# Design review: a minibinder for a bacterial YbaK-domain protein

A loop phenylalanine, with a serine beside it and an arginine close by, marks this site on a bacterial YbaK/aminoacyl-tRNA synthetase-associated domain-containing protein.

Target sequence: MDWKLDETRHTGRPGDSQGRSPAEMACYDFLDRLGVSYGRVDHSPAFHIETCHQVEAVLEAPIAKNLFLCNRQKTQFYLLLLEGDKVFKTKHLSAQLGCSRLSFAGEEDLARLLGVQPGSASLLCLLQDPGCAVQLVLDRPLLRQAYLGLHPCQNTSTLRIAMGDVLERVIPALGHRPLLVDLPEDPL

Starting minibinder, 67 residues: RRLYLIVYDYATGEYQIIYVDEDDVDDNGDVLVPVNGFDILVNVRTDRVRAPADHPPIPVRVRTIYE

This is the structural model for those sequences.
């Protein structure tokens, strides 16, 4: 296994942009302009639960699960953030939103609306959605965490941001008004 | 009715069986299931596997069995 994890939690952006996408660098520019402090851990893409737990241990924050969903007609899209180990079923979100059964959005929609390929979706990808075509949805238990782990539109780094800064600075600056839900806990 | 997925993981060479209720499947035939700590999106009508939005694909194949 060629898994690599920098066992140091860095403060702030990387020293140079070598090997980092414009989308990732735009996330750092955004956070820096907001004056938001963030930790950063660099790693290979996570392919196994053990590697995600290793990242979380260095980061000292849970990494959110990010799901991209849409209605049948593809006229409404949702980015849902929830706890990483929570089992998700579309029927539960549909019920809480009071809408027809939602579906998982396709790779084409992710690229078109959030500018990323599968594997890199996160809250910060909403920078690519200034028109708020995507509805942000937050599962309430996630908000109890003191810090949130999230990718900077790339799955080779994970950032650590205080939940207060996520809610009071990051989300308002993105311009998306979040909807709150209470998804069922595991086991079902 | 119930169905199950036979999942073969190319990295480990191991099989798993994952039981799924038909009610958990969306209108496109997709269901999100955990395999070795990672979610995969499986289409139960075509057996296609794709990565969810927030992590890269893991190397598995799936066969859906209807009961």
């Amino acid at each position: 296994m060629d898994w690599k994890l920098d066992e140091t939690r860095h403060t702030g952006r990387p020293g140079d942009s070598q090997g980092r996408s414009p989308a990732e660098m735009a996330c750092y520019d955004f956070l820096d302009r907001l004056g938001v402090s963030y930790g950063r851990v660099d790693h290979s893409p996570a392919f196994h639960i053990e590697t995600c737990h290793q990242v979380e241990a260095v980061l000292e924050a849970p990494i959110a699960k990010n799901l991209f969903l849409c209605n049948r007609q593809k006229t409404q899209f949702y980015l849902l953030l929830l706890e990483g180990d929570k089992v998700f079923k579309t029927k539960h979100l549909s019920a809480q939103l009071g809408c027809s059964r939602l579906s998982f959005a396709g790779e084409e929609d992710l690229a078109r609306l959030l500018g990323v390929q599968p594997g890199s979706a996160s809250l910060l990808c909403l920078l690519q959605d200034p028109g708020c075509a995507v509805q942000l949805v937050l599962d309430r238990p996630l908000l109890r965490q003191a810090y949130l782990g999230l990718h900077p539109c790339q799955n080779t780094s994970t950032l650590r941001i205080a939940m207060g800064d996520v809610l009071e600075r990051v989300i308002p600056a993105l311009g998306h008004r979040p909807l709150l839900v209470d998804l069922p806990e595991d086991p079902l | 009715r119930r169905l199950y997925l036979i999942v073969y993981d190319y990295a480990t060479g191991e099989y798993q069986i994952i039981y799924v209720d038909e009610d958990d499947v969306d209108d496109n035939g997709d269901v999100l299931v955990p395999v070795n700590g990672f979610d995969i999106l499986v289409n139960v009508r075509t057996d296609r596997v794709r990565a969810p939005a927030d992590h890269p694909p893991i190397p598995v194949r799936v066969r859906t069995i209807y009961e």

Every structure and binding verdict here was computed rather than measured. Each step mutated the baseline, meaning the best binder up to that point.

## 1. V31I

Binder V31, on strand 3, grazed target F104. Looking at V31I, the predicted binding verdict was favorable, and it was kept. Isoleucine still grazed F104 and also reached target L188, while binder V33 settled against L188 and binder D27 against target R101. The added packing may have outweighed a new like-charge approach between binder D24 and target D186.

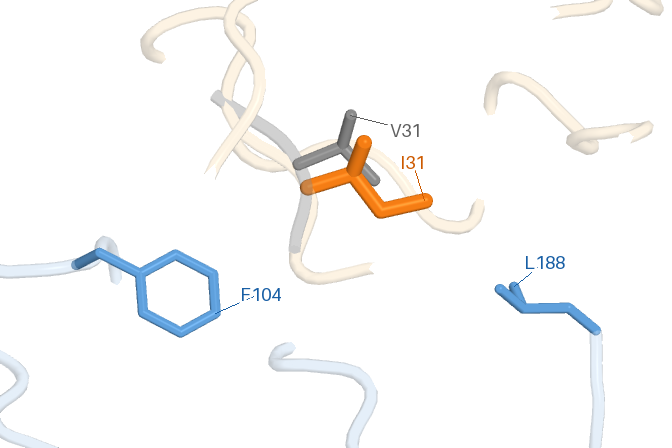
V31I with target F104 and L188, showing the old side chain in gray, the new in orange and target residues in blue. Dashes in these pictures mark polar contacts in a single prediction; a bond that most other predictions lack is treated as absent in the text.

## 2. N36D and F38M

Binder loop residue N36 brushed target I49, and F38 on strand 4 lay against target A46, F47, H48, I49 and C52. Predicted binding, given these mutations, rose, and both were retained. D36 still brushed I49, methionine covered H48, I49 and C52, and binder P56 picked up A46. A flexible hydrophobic chain may suit this patch, though neither mutation was tested alone.

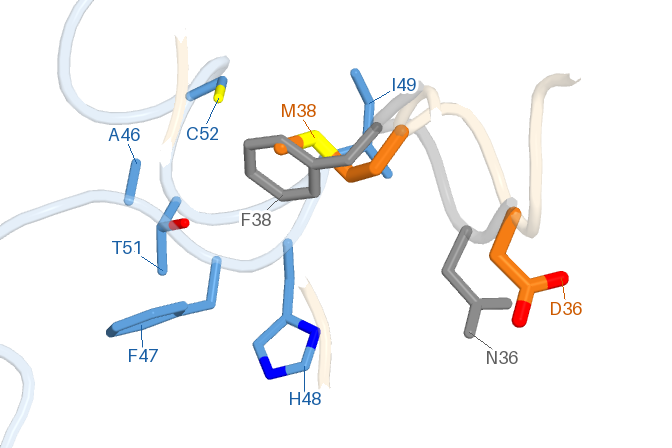
F38M and N36D with target A46, F47, H48, I49, T51 and C52.

## 3. Y19P

Binder Y19, on strand 2, made marginal contact with target L188. Modelled binding after Y19P was stronger, and proline joined the baseline. It touched L188 just as lightly, so the contacts did not explain the gain.

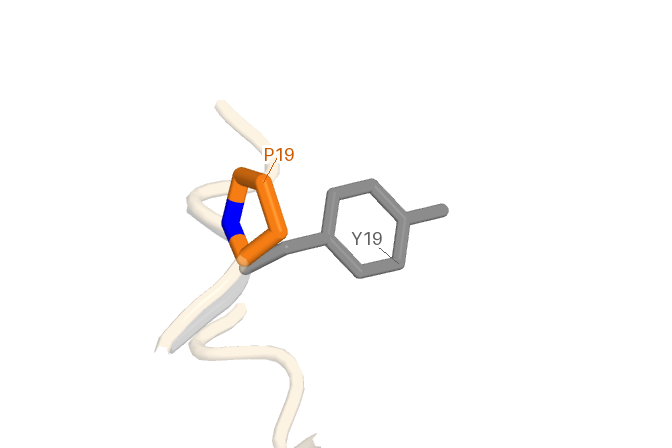
Y19P, with no target residue near enough to draw.

## 4. D23H and R50E

Binder loop residue D23 hydrogen-bonded through its backbone to target R101, while R50 on strand 5 skimmed target F104, A105 and G106. For this pair, the computed verdict was unfavorable, and the baseline stood. H23 kept the backbone bond, but E50 had no lasting contact. Losing an acid near the target's basic residues, or losing the arginine's reach, could have been responsible.

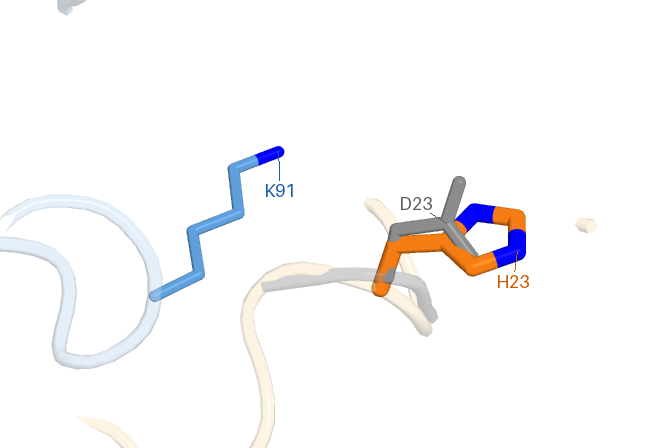
D23H with target K91.

## 5. I18T and L41E

Binder I18 on strand 2 grazed target L188, and L41 on strand 4 rested on target F104. Predicted binding, with both mutations, dropped sharply, and they were discarded. The binder could no longer be placed reliably. Putting a carboxylate against an aromatic ring was the likelier cause, although I18T may have contributed.

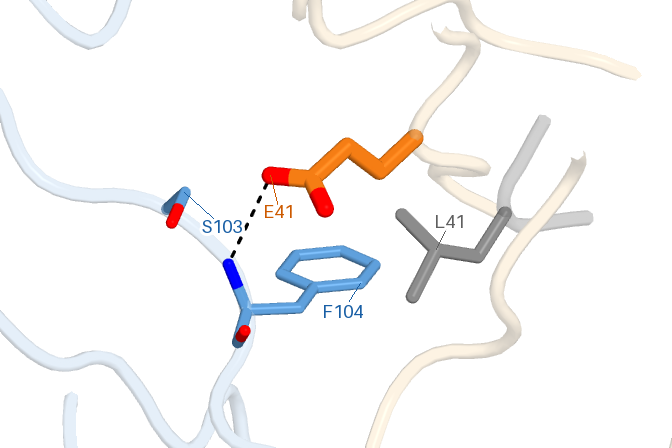
L41E with target S103 and F104.

## 6. M38F and D39V

On binder strand 4, M38 sat against target F47, H48, I49 and C52, and D39 formed a salt bridge with target K65. Expected binding after these mutations was far weaker, and neither was kept. No dependable bound arrangement emerged. Since the starting design had accommodated F38, suspicion fell mainly on valine's inability to pair with the lysine.

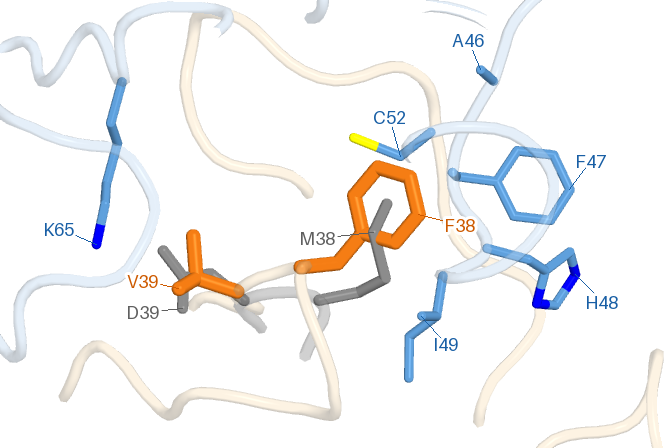
M38F and D39V with target A46 through I49, C52 and K65.

## 7. Y10L and H55Q

In the binder's loops, Y10 had no persistent target contact and H55 brushed target G119. Looking at the pair, the predicted verdict was favorable, and both carried forward. L10 stayed clear of the target, while Q55 lightly touched target P118 as well as G119. So small a difference offered no clear explanation.

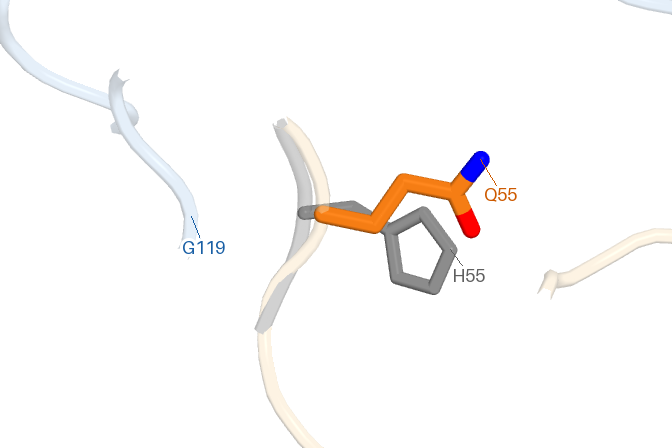
H55Q with target G119.

## 8. D26Q and N28K

Binder loop residue D26 leaned on target S103 and hydrogen-bonded to the target backbone at F104; nearby N28 hydrogen-bonded to S103. Computed binding, given both mutations, dropped, leaving the baseline unchanged. Q26 bonded instead to target S103 and the backbone of L102, and binder D30 gained packing against F104. K28 only skimmed target R72 and S103. The lost asparagine bond, lysine's charge near an arginine, or glutamine's extra length may have hurt.

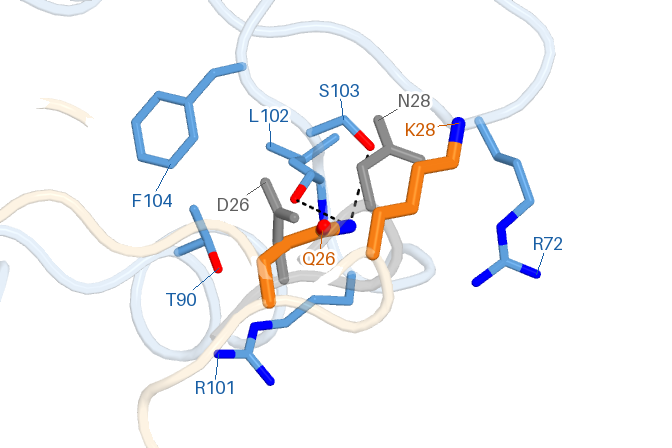
D26Q and N28K with target R72, T90 and R101 through F104.

## 9. D24T

Binder loop residue D24 formed salt bridges with target K89 and K91 and a backbone bond to target R101, while lying near the target's acidic D186. Predicted binding after D24T was weaker, so aspartate stayed. Threonine preserved the backbone bond and packing against K89 but lost the salt bridges. Charge here apparently mattered more than relief from D186, even though binder D23 took over the pairing with K91.

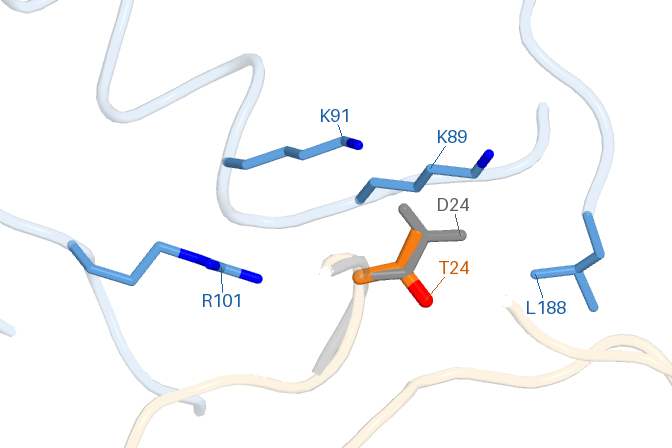
D24T with target K89, K91, R101 and L188.

## 10. N28S and L41Y

Binder N28 hydrogen-bonded to target S103, and binder L41 lay on target F104. For these mutations, the modelled verdict was unfavorable, and both were set aside. Tyrosine still met F104, but the shorter serine scarcely reached S103. The missing hydrogen bond was a plausible cost, inseparable here from tyrosine's bulk.

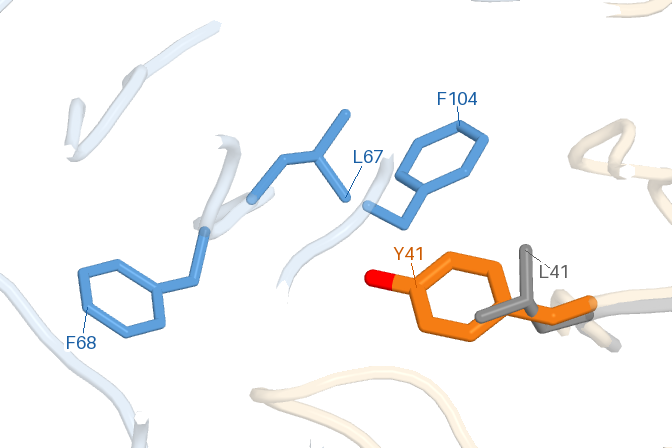
L41Y with target L67, F68 and F104.

## 11. D26Q and P52F

Binder D26 engaged target S103 and F104, while P52, in another loop, shared a backbone hydrogen bond with target G119. Predicted binding, given this pair, fell steeply, and neither was adopted. F52 kept that bond and added packing against target L67. Q26, however, moved to target T90; binder V25 and D27 lost their holds on target R101, and N28 its bond to S103. Disruption of the binder loop around position 26 probably outweighed the new packing.

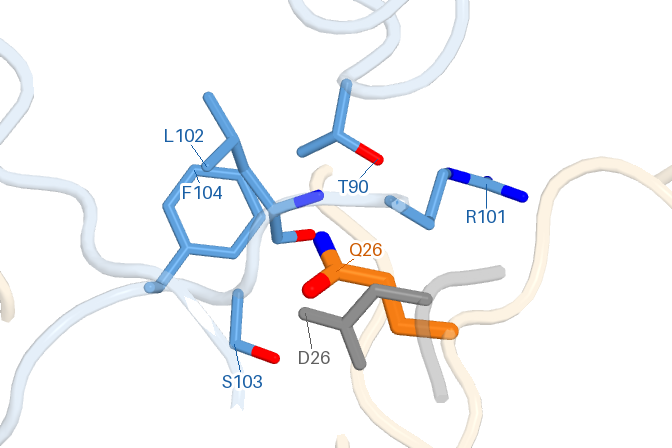
D26Q with target T90 and R101 through F104.

## 12. D26E

This mutation added a methylene to binder D26, which sat against target S103 and bonded to the F104 backbone. Computed binding after D26E was much weaker, and it was rejected. Glutamate hydrogen-bonded to target T90 instead, while binder D27, N28 and P56 lost interactions with target R101, S103 and F47, respectively. With charge unchanged, length was the likely problem.

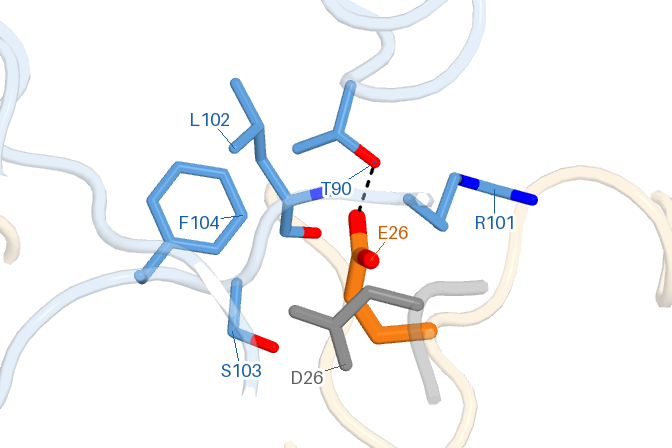
D26E with target T90 and R101 through F104.

## 13. A11E and P57L

Binder A11 had no regular target partner, and P57, also in a loop, grazed target F47. Looking at both mutations, the predicted verdict was favorable, and they entered the baseline. E11 formed a hydrogen bond with target H48, whereas L57 still only grazed F47. The new bond offered a plausible reason, but its contribution was not isolated.

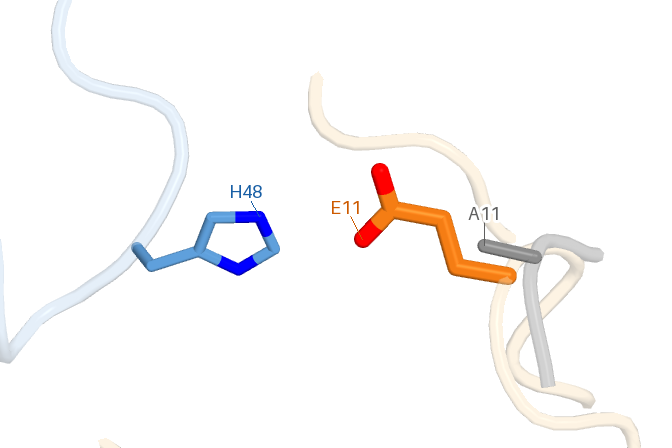
A11E with target H48.

## 14. D26S

Binder D26 still contacted target S103 and the F104 backbone. Expected binding, given D26S, stayed about level, and the baseline kept aspartate. Serine nestled against target T90 and F104. New backbone bonds from binder D27 and N28 to target L102 and S103 seemingly offset the loss of the earlier D24 bond to R101 and N28 bond to S103. Shortness therefore appeared more important here than charge.

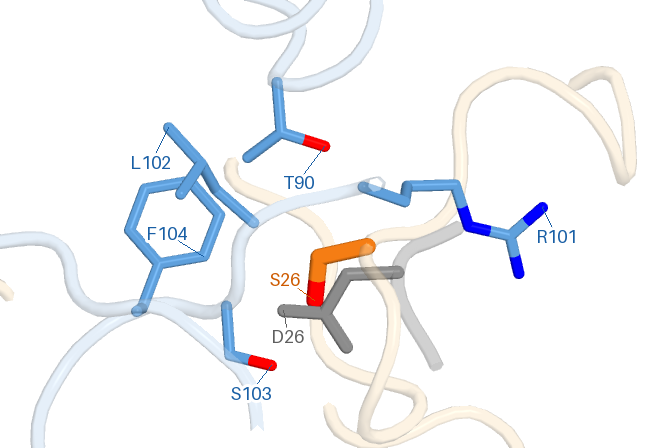
D26S with target T90 and R101 through F104.

## 15. I6T and I65T

Binder I6 and I65, on strands 1 and 6, had no sustained contact with the target. Predicted binding after these mutations was stronger, and both were kept. Neither threonine engaged the target, and binder D26 lost its bond to the target F104 backbone, leaving the improvement unexplained.

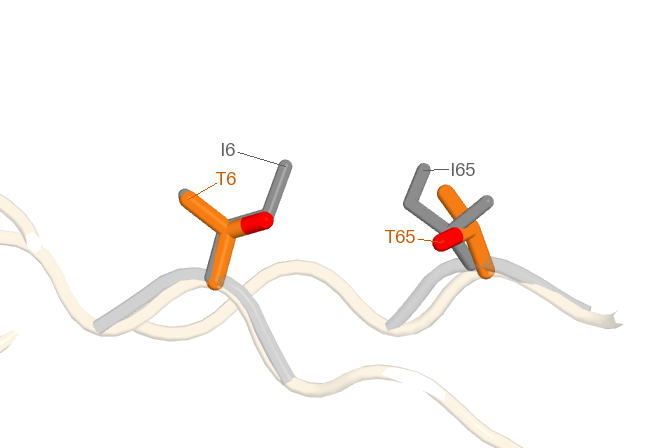
I6T and I65T, with no target residue close enough to show.

## 16. L32A and I58G

Binder L32 on strand 3 pressed against target L67 and F104, and binder loop residue I58 against target F47. For these truncations, the computed verdict was unfavorable, and neither was retained. Alanine kept F104 but lost L67, glycine hardly reached F47, and binder V33 came off target L188. Regained hydrogen bonds from binder D26 and R50 to the target backbone apparently could not replace that hydrophobic packing.

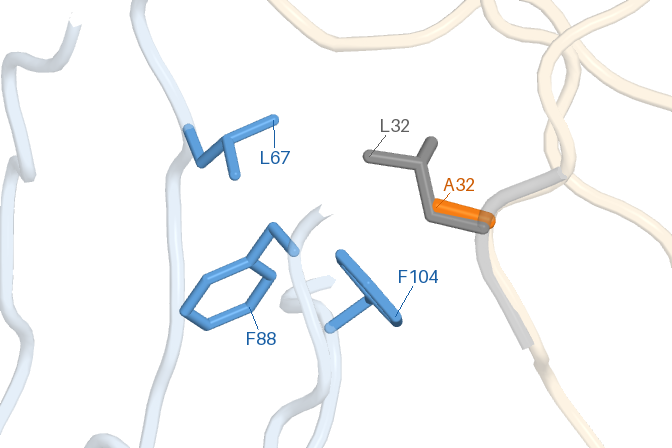
L32A with target L67, F88 and F104.

## The resulting design and what the target wants

The best design came from step 15, with a confidently modelled interface and far better predicted binding than the start. It carried I6T, Y10L, A11E, Y19P, V31I, N36D, F38M, H55Q, P57L and I65T.

Final sequence: RRLYLTVYDLETGEYQIIPVDEDDVDDNGDILVPVDGMDILVNVRTDRVRAPADQPLIPVRVRTTYE

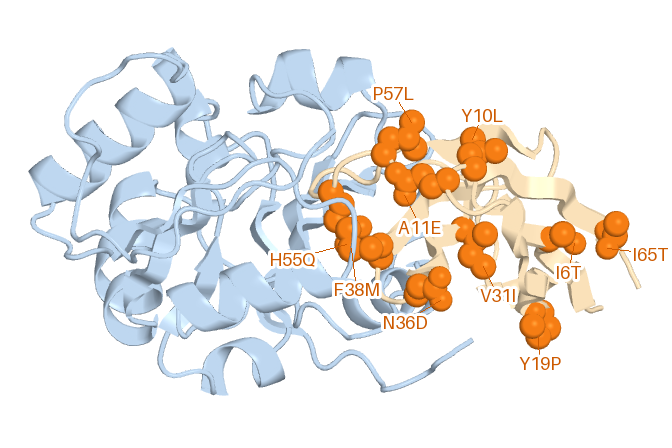
The final complex, with the target pale blue, the binder pale orange and side chains that differ from the start as orange spheres.

The predictions favored hydrophobic cover for the target's loop phenylalanines: binder L32 and L41 on F104, and binder M38 and I58 around F47. They also favored acids at binder 24, facing target K89 and K91, and probably at 39, facing target K65. Binder position 26 suited a short side chain, aspartate or serine. Paired mutations gave more tentative support to hydrogen bonds from binder N28 and E11 to target S103 and H48. Binder P52 and A53 supplied backbone bonds to the target's G119 to A121 loop, though their importance was never isolated.

On these predictions, the changes to avoid are lengthening binder residue 26, neutralizing 24 and, less certainly, neutralizing 39, putting charge at 41 or trimming the hydrophobic side chains at 32 and 58.